# Minibinder variants against Immunity protein 21

Our target was Immunity protein 21 of a polymorphic toxin system from Streptomycetaceae.

Target sequence: MSGASIVSGRGHTDGMSASSVTAADASHTSPVWVESMGGPLIVIPVSALVAWHGCTETGVMAGDATAPDDYDRACAVDDLAGVITVGENGAQALVLSDEPATSCYLPEHRAFLRWLAADSEAELKAAAQAVLADPATEWEECGTWVSDGPAVLMDSAEAGSELEIEYPGGGMPDQAPVPLPAGRWKVRATHTKADEENWVGLVQLLPTES

Starting binder sequence: MKLNFSSEELKKVVERLIKYLEENVTDEEQAERVATYREMFEAAKKLKDPKPAYYKVLLLIFKFYLKFDLDFPYHLLN

Structure prediction before any mutation:
């Protein structure tokens, strides 16, 4: 029997059950947009962040001209997206290549949305959904990415250990979480002029067995 | 402050920062690093697509100010 005194009967089960802010609400939440100041964006497994060093003084132009730094390696990806190694233990990162474009991760599609041109986020996302649904969309195959779990979308010029350090000129490096099961992912990409005002970039991860 | 530059804006900003450092740094280690940034900047200007290289130099200069705990000349970013 509840006995008690009336007091505690409702507080915690009624209280703002976290479930009232649910998966449905999360699917309507604006995504986290990440921009770069000049080079490509990159997606790095959280476990490998400490091994990504970004720009260093010992890169191609400052020291050993034959020893590119990590940023140089990301910049060398020619396709719309590409997979490169991180560190010396076989980890892999996914470069969102071509010109820098502000991008976000759409977990419901396992895809990165790149803002090539649009008047609003809502219009861009609607165009992206149309592009993803259209069987006529032309996709470029960009290899296979192995990740051991969740990753971070970030500027390839930054070191993974320095994402919380404010720039001297003001502002913080952008970053966004990429929730993702461990797995082997086929990577495909498209830059599509969905209509006159909406030009959509997408980089999508597909399970290797479907 | 938002650090979103065109390639031409970025070139001008990086050059101003390097000139400022060249004119104001007296420490030998710091001067050697600034000379490296100048060399990198001059090489970047020769690239077909120099913007990623200009950006690298900018970030190295930012790290330089952090490493040596120096006052950053914010007015040069405009």
């Amino acid at each position: 029997m509840s006995g008690a005194s009336i007091v505690s009967g409702r507080g915690h089960t009624d209280g703002m059950s976290a479930s009232s802010v649910t998966a449905a609400d999360a699917s309507h939440t604006s995504p986290v947009w990440v921009e770069s100041m000049g080079g490509p964006l990159i997606v790095i497994p959280v476990s490998a962040l400490v091994a990504w060093h970004g720009c260093t003084e010992t890169g191609v132009m400052a020291g050993d001209a034959t020893a590119p730094d990590d940023y140089d390696r990301a910049c060398a990806v020619d396709d719309l997206a590409g997979v490169i190694t991180v560190g010396e233990n076989g980890a892999q990162a996914l470069v969102l290549s071509d010109e820098p474009a502000t991008s976000c991760y759409l977990p419901e599609h396992r895809a990165f949305l790149r803002w090539l041109a649009a008047d609003s986020e809502a219009e861009l996302k609607a165009a992206a959904q149309a592009v993803l649904a259209d069987p006529a969309t032309e996709w470029e195959e960009c290899g296979t990415w192995v990740s051991d779990g969740p990753a971070v979308l970030m500027d390839s010029a930054e070191a993974g250990s320095e994402l919380e350090i404010e720039y001297p000129g003001g502002g913080m490096p952008d970053q966004a979480p990429v929730p993702l099961p461990a797995g082997r992912w086929k990577v495909r990409a498209t830059h599509t002029k969905a209509d006159e005002e909406n030009w959509v970039g997408l980089v999508q991860l597909l399970p290797t067995e479907s | 402050m938002k650090l979103n530059f065109s390639s031409e804006e970025l070139k001008k900003v990086v050059e101003r920062l390097i000139k400022y450092l060249e004119e104001n740094v007296t420490d030998e280690e710091q001067a050697e690093r600034v000379a490296t940034y100048r060399e990198m900047f001059e090489a970047a200007k020769k690239l077909k697509d120099p913007k990623p290289a200009y950006y690298k130099v900018l970030l190295l200069i930012f790290k330089f100010y952090l490493k040596f705990d120096l006052d950053f000349p914010y007015h040069l970013l405009n």

All structures here, and the effect of every sequence change, were predicted by computation rather than measured.

## 1. T36F/K51R/K56F

For the T36F/K51R/K56F design, predicted affinity fell far below that of the starting binder, our first incumbent. Consider what binder Lys56 had been doing on helix 3: it lay against target Cys55 and Tyr71 and formed salt bridges with Asp69 and Asp72. Phenylalanine cannot pair with those acids, which is a plausible cause. But binder Lys51, beside target Gly38, changed too, as did Thr36, and the variant could not be placed reliably on the target. The incumbent stayed.

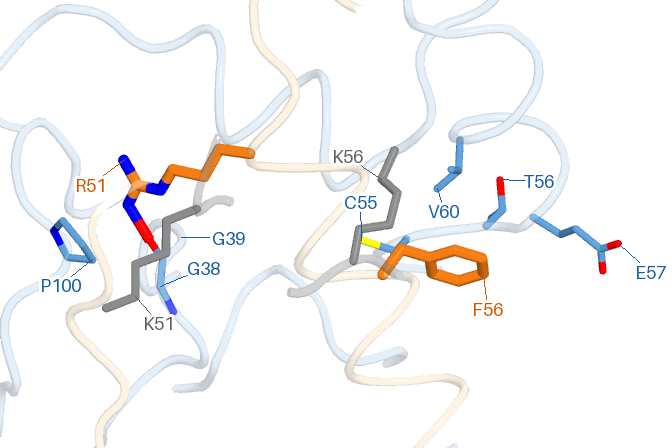
K56F and K51R near target Gly38, Cys55 and Glu57, with old side chains in gray, new ones in orange and target residues in blue. These views use one predicted model apiece and draw its polar contacts as dashes; some don't hold up in repeat predictions, and the text doesn't count them.

## 2. L10Y/R33H

The predicted consequence of L10Y/R33H was stronger binding. On binder helix 1, Leu10 had only grazed target Met37, whereas tyrosine, longer and tipped with a hydroxyl, hydrogen-bonded to that residue's backbone. On helix 2, Arg33's salt bridge with target Glu57 gave way to a histidine that both hydrogen-bonded to the acid and rested against it. Either substitution could have supplied the gain, and both were carried into the new incumbent.

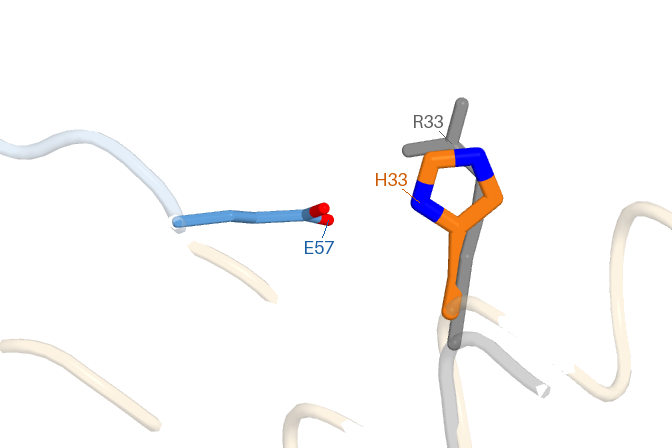
R33H beside target Glu57.

## 3. E39H/K56F/L60Q

E39H/K56F/L60Q was flagged for a large predicted loss of affinity. No dependable bound structure emerged, so we could only ask what had been removed. Binder Glu39 had hydrogen-bonded to the backbone of target Gly63, Lys56 had paired with the target's aspartates, and Leu60 had covered target Cys55, Thr56 and Glu57. K56F was again a suspect, although putting a polar amide in place of leucine may also have hurt. We kept the incumbent.

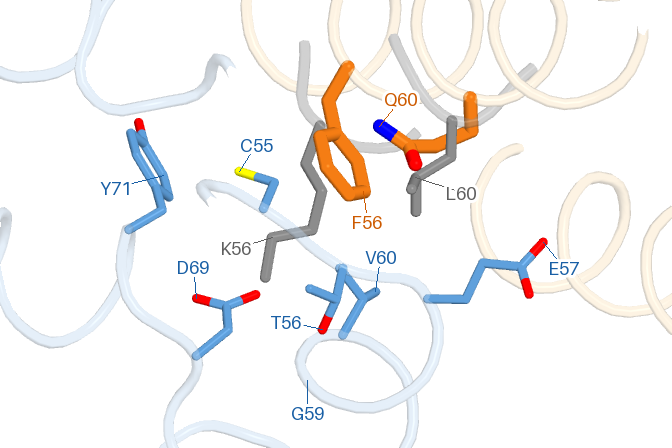
K56F and L60Q among target Cys55, Thr56, Glu57, Asp69 and Tyr71.

## 4. Y10L/K56R/Y74F

With Y10L/K56R/Y74F, modelled engagement of the target was reduced relative to the incumbent. Binder Arg56 kept the salt bridges to target Asp69 and Asp72 and even added a hydrogen bond to the backbone of Thr56. The other substitutions each removed a hydroxyl. Binder Leu10 lost the bond to the backbone of target Met37, and Phe74, in a binder loop, lost the bond to the backbone of target Pro168 while still lying against it. Those losses may explain the decline, though arginine was not cleared. Nothing was carried forward.

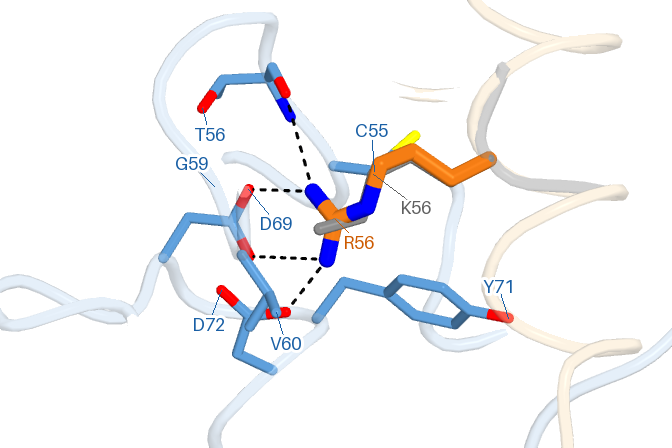
K56R with target Cys55, Thr56, Asp69, Tyr71 and Asp72.

## 5. L3R/Y10W/L60H

For L3R/Y10W/L60H, computed affinity dropped steeply, and the incumbent stood. Binder Leu3, in the opening loop, had brushed target Met37, and Tyr10 had bonded to the same residue's backbone. Histidine at binder position 60 put a polar ring where leucine had fitted against target Cys55 through Glu57. Any of these could have mattered, and the predicted complex was too uncertain to show new contacts.

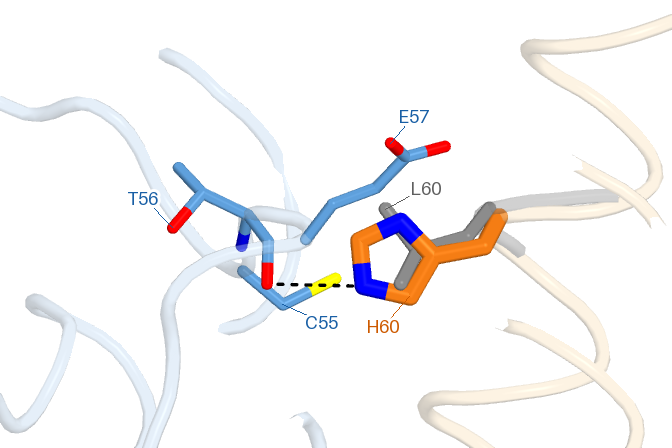
L60H beside target Cys55, Thr56 and Glu57.

## 6. L3D/L59I/L60Y

L3D/L59I/L60Y resulted in much weaker predicted binding. Binder Tyr60 kept leucine's partners and added a hydrogen bond to the backbone of target Thr56, yet binder His33 lost its hold on target Glu57. Perhaps the larger ring disturbed that shared patch. Meanwhile binder Ile59 touched target Cys55 instead of Ala157 and Glu158, and binder Asp3 sat marginally against target Glu35, a like charge. Notice that an added hydrogen bond was no guarantee of improvement. The incumbent remained.

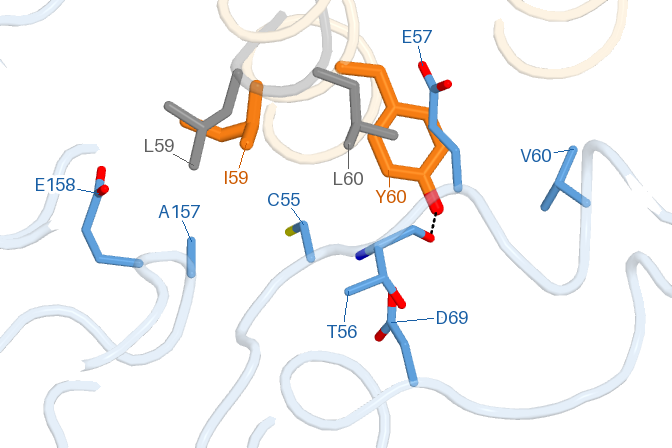
L60Y and L59I with target Cys55, Thr56, Glu57, Ala157 and Glu158.

## 7. Y10E/P52D

For Y10E/P52D, the prediction signalled a large affinity loss. Binder Glu10 gave up tyrosine's hydrogen bond and scarcely reached target Met37. On binder helix 3, Asp52 preserved the backbone hydrogen bond to target Tyr71 and lay against Tyr71 and Cys75. Holding a charge against those largely nonpolar side chains may have been costly, as may adding acids to the binder of an already acidic target. Neither substitution was kept.

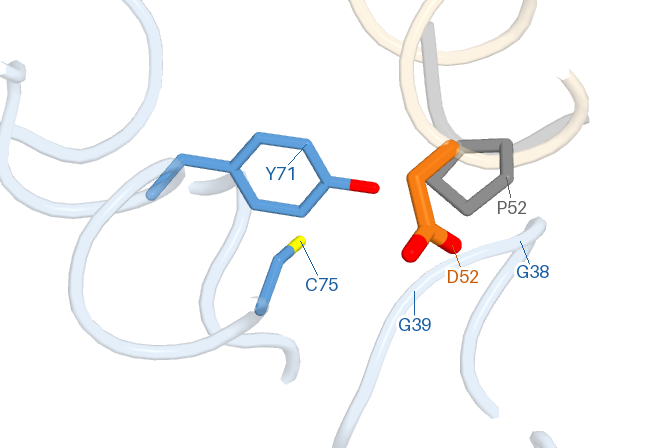
P52D near target Gly38, Gly39, Tyr71 and Cys75.

## 8. F62L

F62L improved modelled target engagement over the incumbent. Here we could credit a single substitution. On binder helix 3, leucine rested on target Pro168 just as phenylalanine had. Elsewhere, binder Lys63 gained a salt bridge with target Glu158, while binder Met40 left target Met61. The smaller side chain may have let the helix settle more comfortably, but the contacts did not establish the reason. This design became the incumbent.

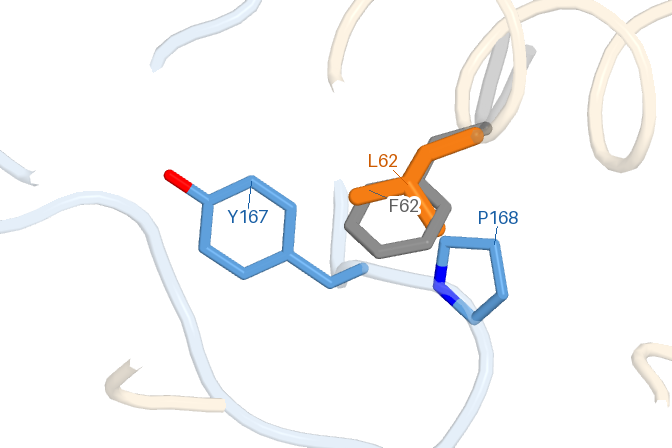
F62L beside target Tyr167 and Pro168.

## 9. L62V/L66F

For L62V/L66F, expected affinity fell far below the incumbent's. Both binder leucines had lain against target Pro168. Val62 still did, but Phe66 met target Ile165 instead. Other contacts slipped too, including binder Leu3 with target Met37 and binder Lys63 with target Glu158. Valine is shorter than leucine and less suited to a helix, while phenylalanine is bulkier, so the pair may have changed how helix 3 sat. Both leucines were retained.

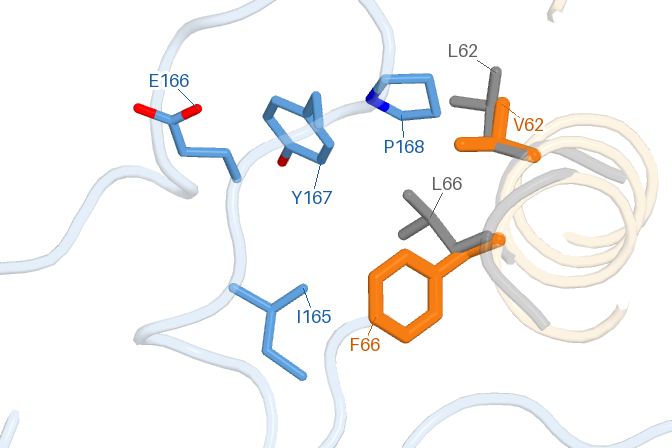
L66F and L62V along target Ile165 through Pro168.

## 10. L3V/Y10I/P52F

The computed consequence of L3V/Y10I/P52F was greatly weakened binding. Binder Phe52 spread across target Gly38, Gly39, Pro40, Tyr71 and Cys75 and kept the backbone hydrogen bond to Tyr71. However, the shorter Val3 and Ile10 both let go of target Met37. Losing that grip may have outweighed the added surface, or the new ring may itself have been a poor fit. The incumbent held.

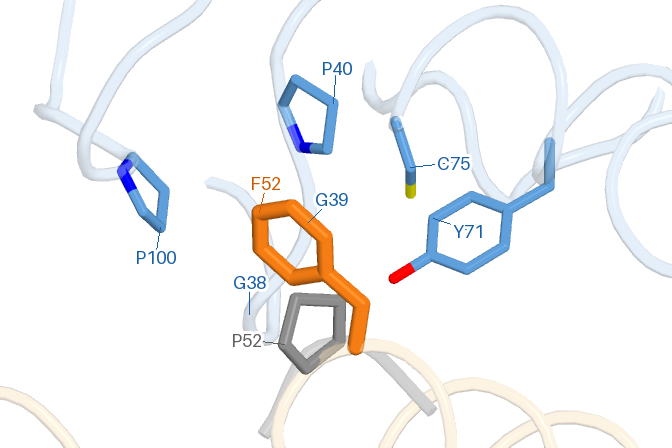
P52F among target Gly38, Gly39, Pro40, Tyr71 and Cys75.

## 11. Y55V

Y55V registered as making little difference to predicted affinity. On binder helix 3, Tyr55 had touched target Met37, Gly38, Asp155 and Ala157 and hydrogen-bonded to Asp155. Valine kept only the Met37 contact. Why so little cost? Perhaps tyrosine's interactions only just repaid the price of stripping water from its hydroxyl and the target's acid. With no clear gain, the incumbent stayed.

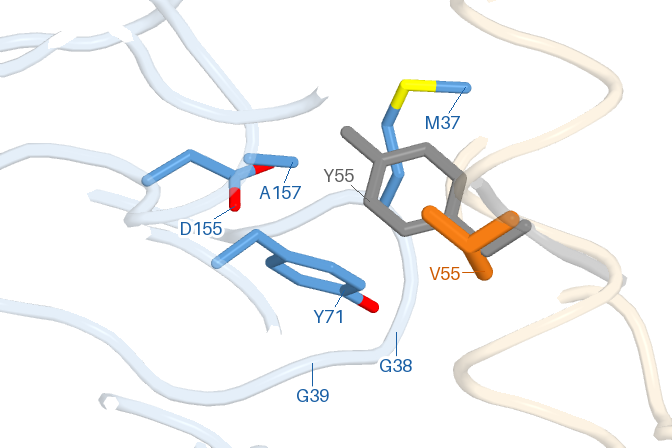
Y55V with target Met37, Gly38, Asp155 and Ala157.

## 12. Y37F/Y55A/L58F

With Y37F/Y55A/L58F, predicted engagement improved on the incumbent's. Binder Phe37, on helix 2, stayed against target Glu57 without tyrosine's hydrogen bond. On helix 3, Ala55 touched only target Met37, and Phe58 just reached that methionine, where leucine had made no lasting contact. Binder Leu3, Asn4 and Lys51 also gained contacts with target Tyr167, Glu35 and Gly38, respectively. Redistributing bulk may have allowed a closer fit, though no single substitution could claim the credit. All three passed into the new incumbent.

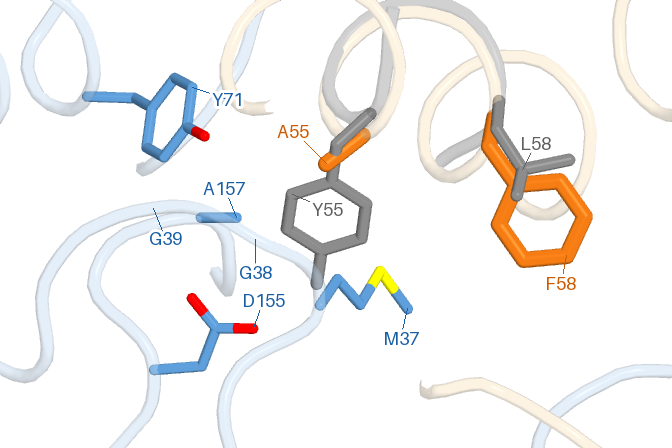
Y55A and L58F near target Met37, Gly38, Asp155 and Ala157.

## 13. Y10M

For Y10M, predicted affinity stayed about level with the incumbent's. Binder Met10 lacked the hydrogen bond to target Met37 and only skimmed that residue, and binder Asn4 lost touch with target Glu35. New contacts, including firmer packing of binder Phe58 on target Met37, may have compensated. Tyrosine's hydrogen bond thus seemed dispensable in this setting, but the incumbent kept Tyr10.

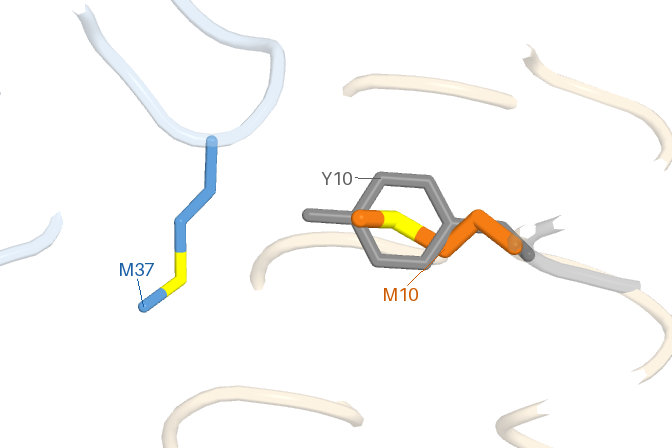
Y10M beside target Met37.

## 14. H33K/P52Y/K56V

H33K/P52Y/K56V led to far weaker modelled binding. Binder Lys33 formed a salt bridge with target Glu57, but Tyr52 lost the backbone hydrogen bond to target Tyr71 and leaned on Gly38 instead. Binder Val56 still touched target Cys55 and Tyr71, yet could not pair with Asp69 and Asp72. This again suggested that nonpolar contact alone was insufficient at position 56, although the accompanying substitutions shared the suspicion. The incumbent was unchanged.

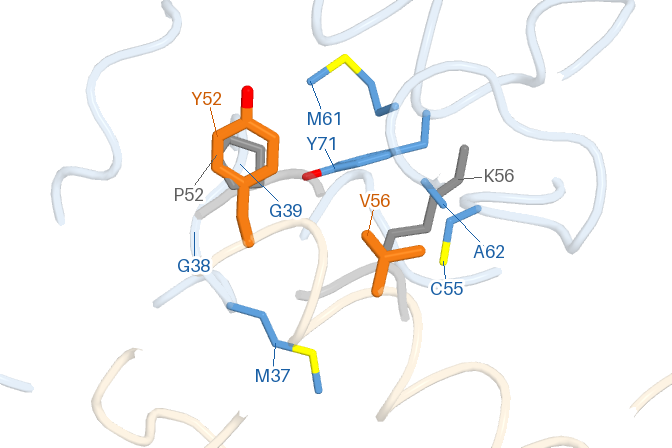
K56V and P52Y near target Gly38, Cys55 and Tyr71.

## 15. D49N

D49N was marked as roughly neutral for predicted affinity. This binder loop position had no persistent contact with the target as either aspartate or asparagine, which probably explains why removing its charge mattered so little. Binder Phe58 gained contact with target Met37 without evident benefit, and the substitution was not kept.

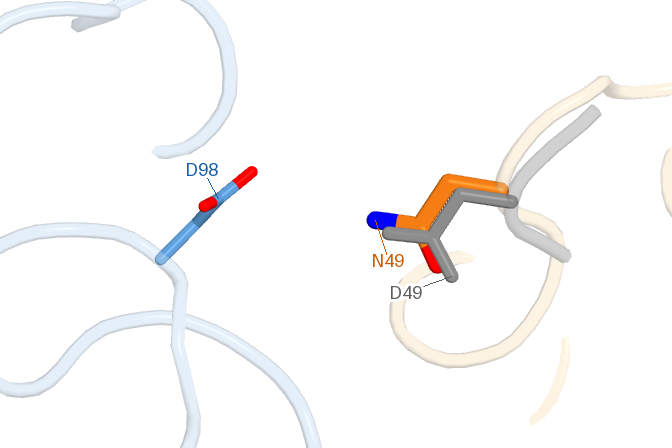
D49N with target Asp98.

## What this target wants from a binder

The best overall was design 12, which carried L10Y/R33H/Y37F/Y55A/L58F/F62L and was predicted to bind far better than the start.

Final binder sequence: MKLNFSSEEYKKVVERLIKYLEENVTDEEQAEHVATFREMFEAAKKLKDPKPAYAKVFLLILKFYLKFDLDFPYHLLN

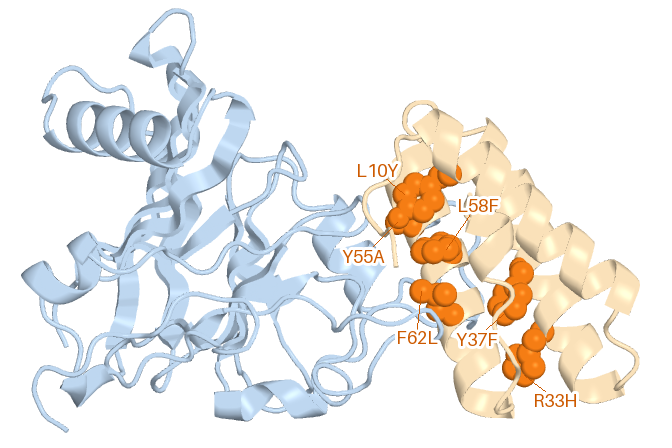
The whole final complex, with the target in pale blue, the binder in pale orange and side chains that differ from the start as orange spheres.

So what did the predictions favor? Binder helix 3 carried much of the interface, with a positive Lys56 facing target Asp69 and Asp72, and Pro52 beside target Tyr71. Leucines suited the rest of that face: binder Leu59 near target Met37 and Ala157, Leu60 on target Cys55 through Glu57, and Leu62 and Leu66 on target Pro168. Only leucine over phenylalanine at position 62 was isolated as a gain.

Around that core, the favored designs set binder His33 and Phe37 against target Glu57, and gathered binder Leu3, Tyr10 and Ala55 around target Met37. A small side chain sufficed at position 55, and methionine served about as well as tyrosine at position 10.

The predictions disfavored designs that removed the charge at binder position 56, put polar or aromatic residues at 60, replaced Pro52, or exchanged the leucines at 62 and 66 for valine and phenylalanine. Each of those substitutions came with others, so take them as cautions rather than separate rules.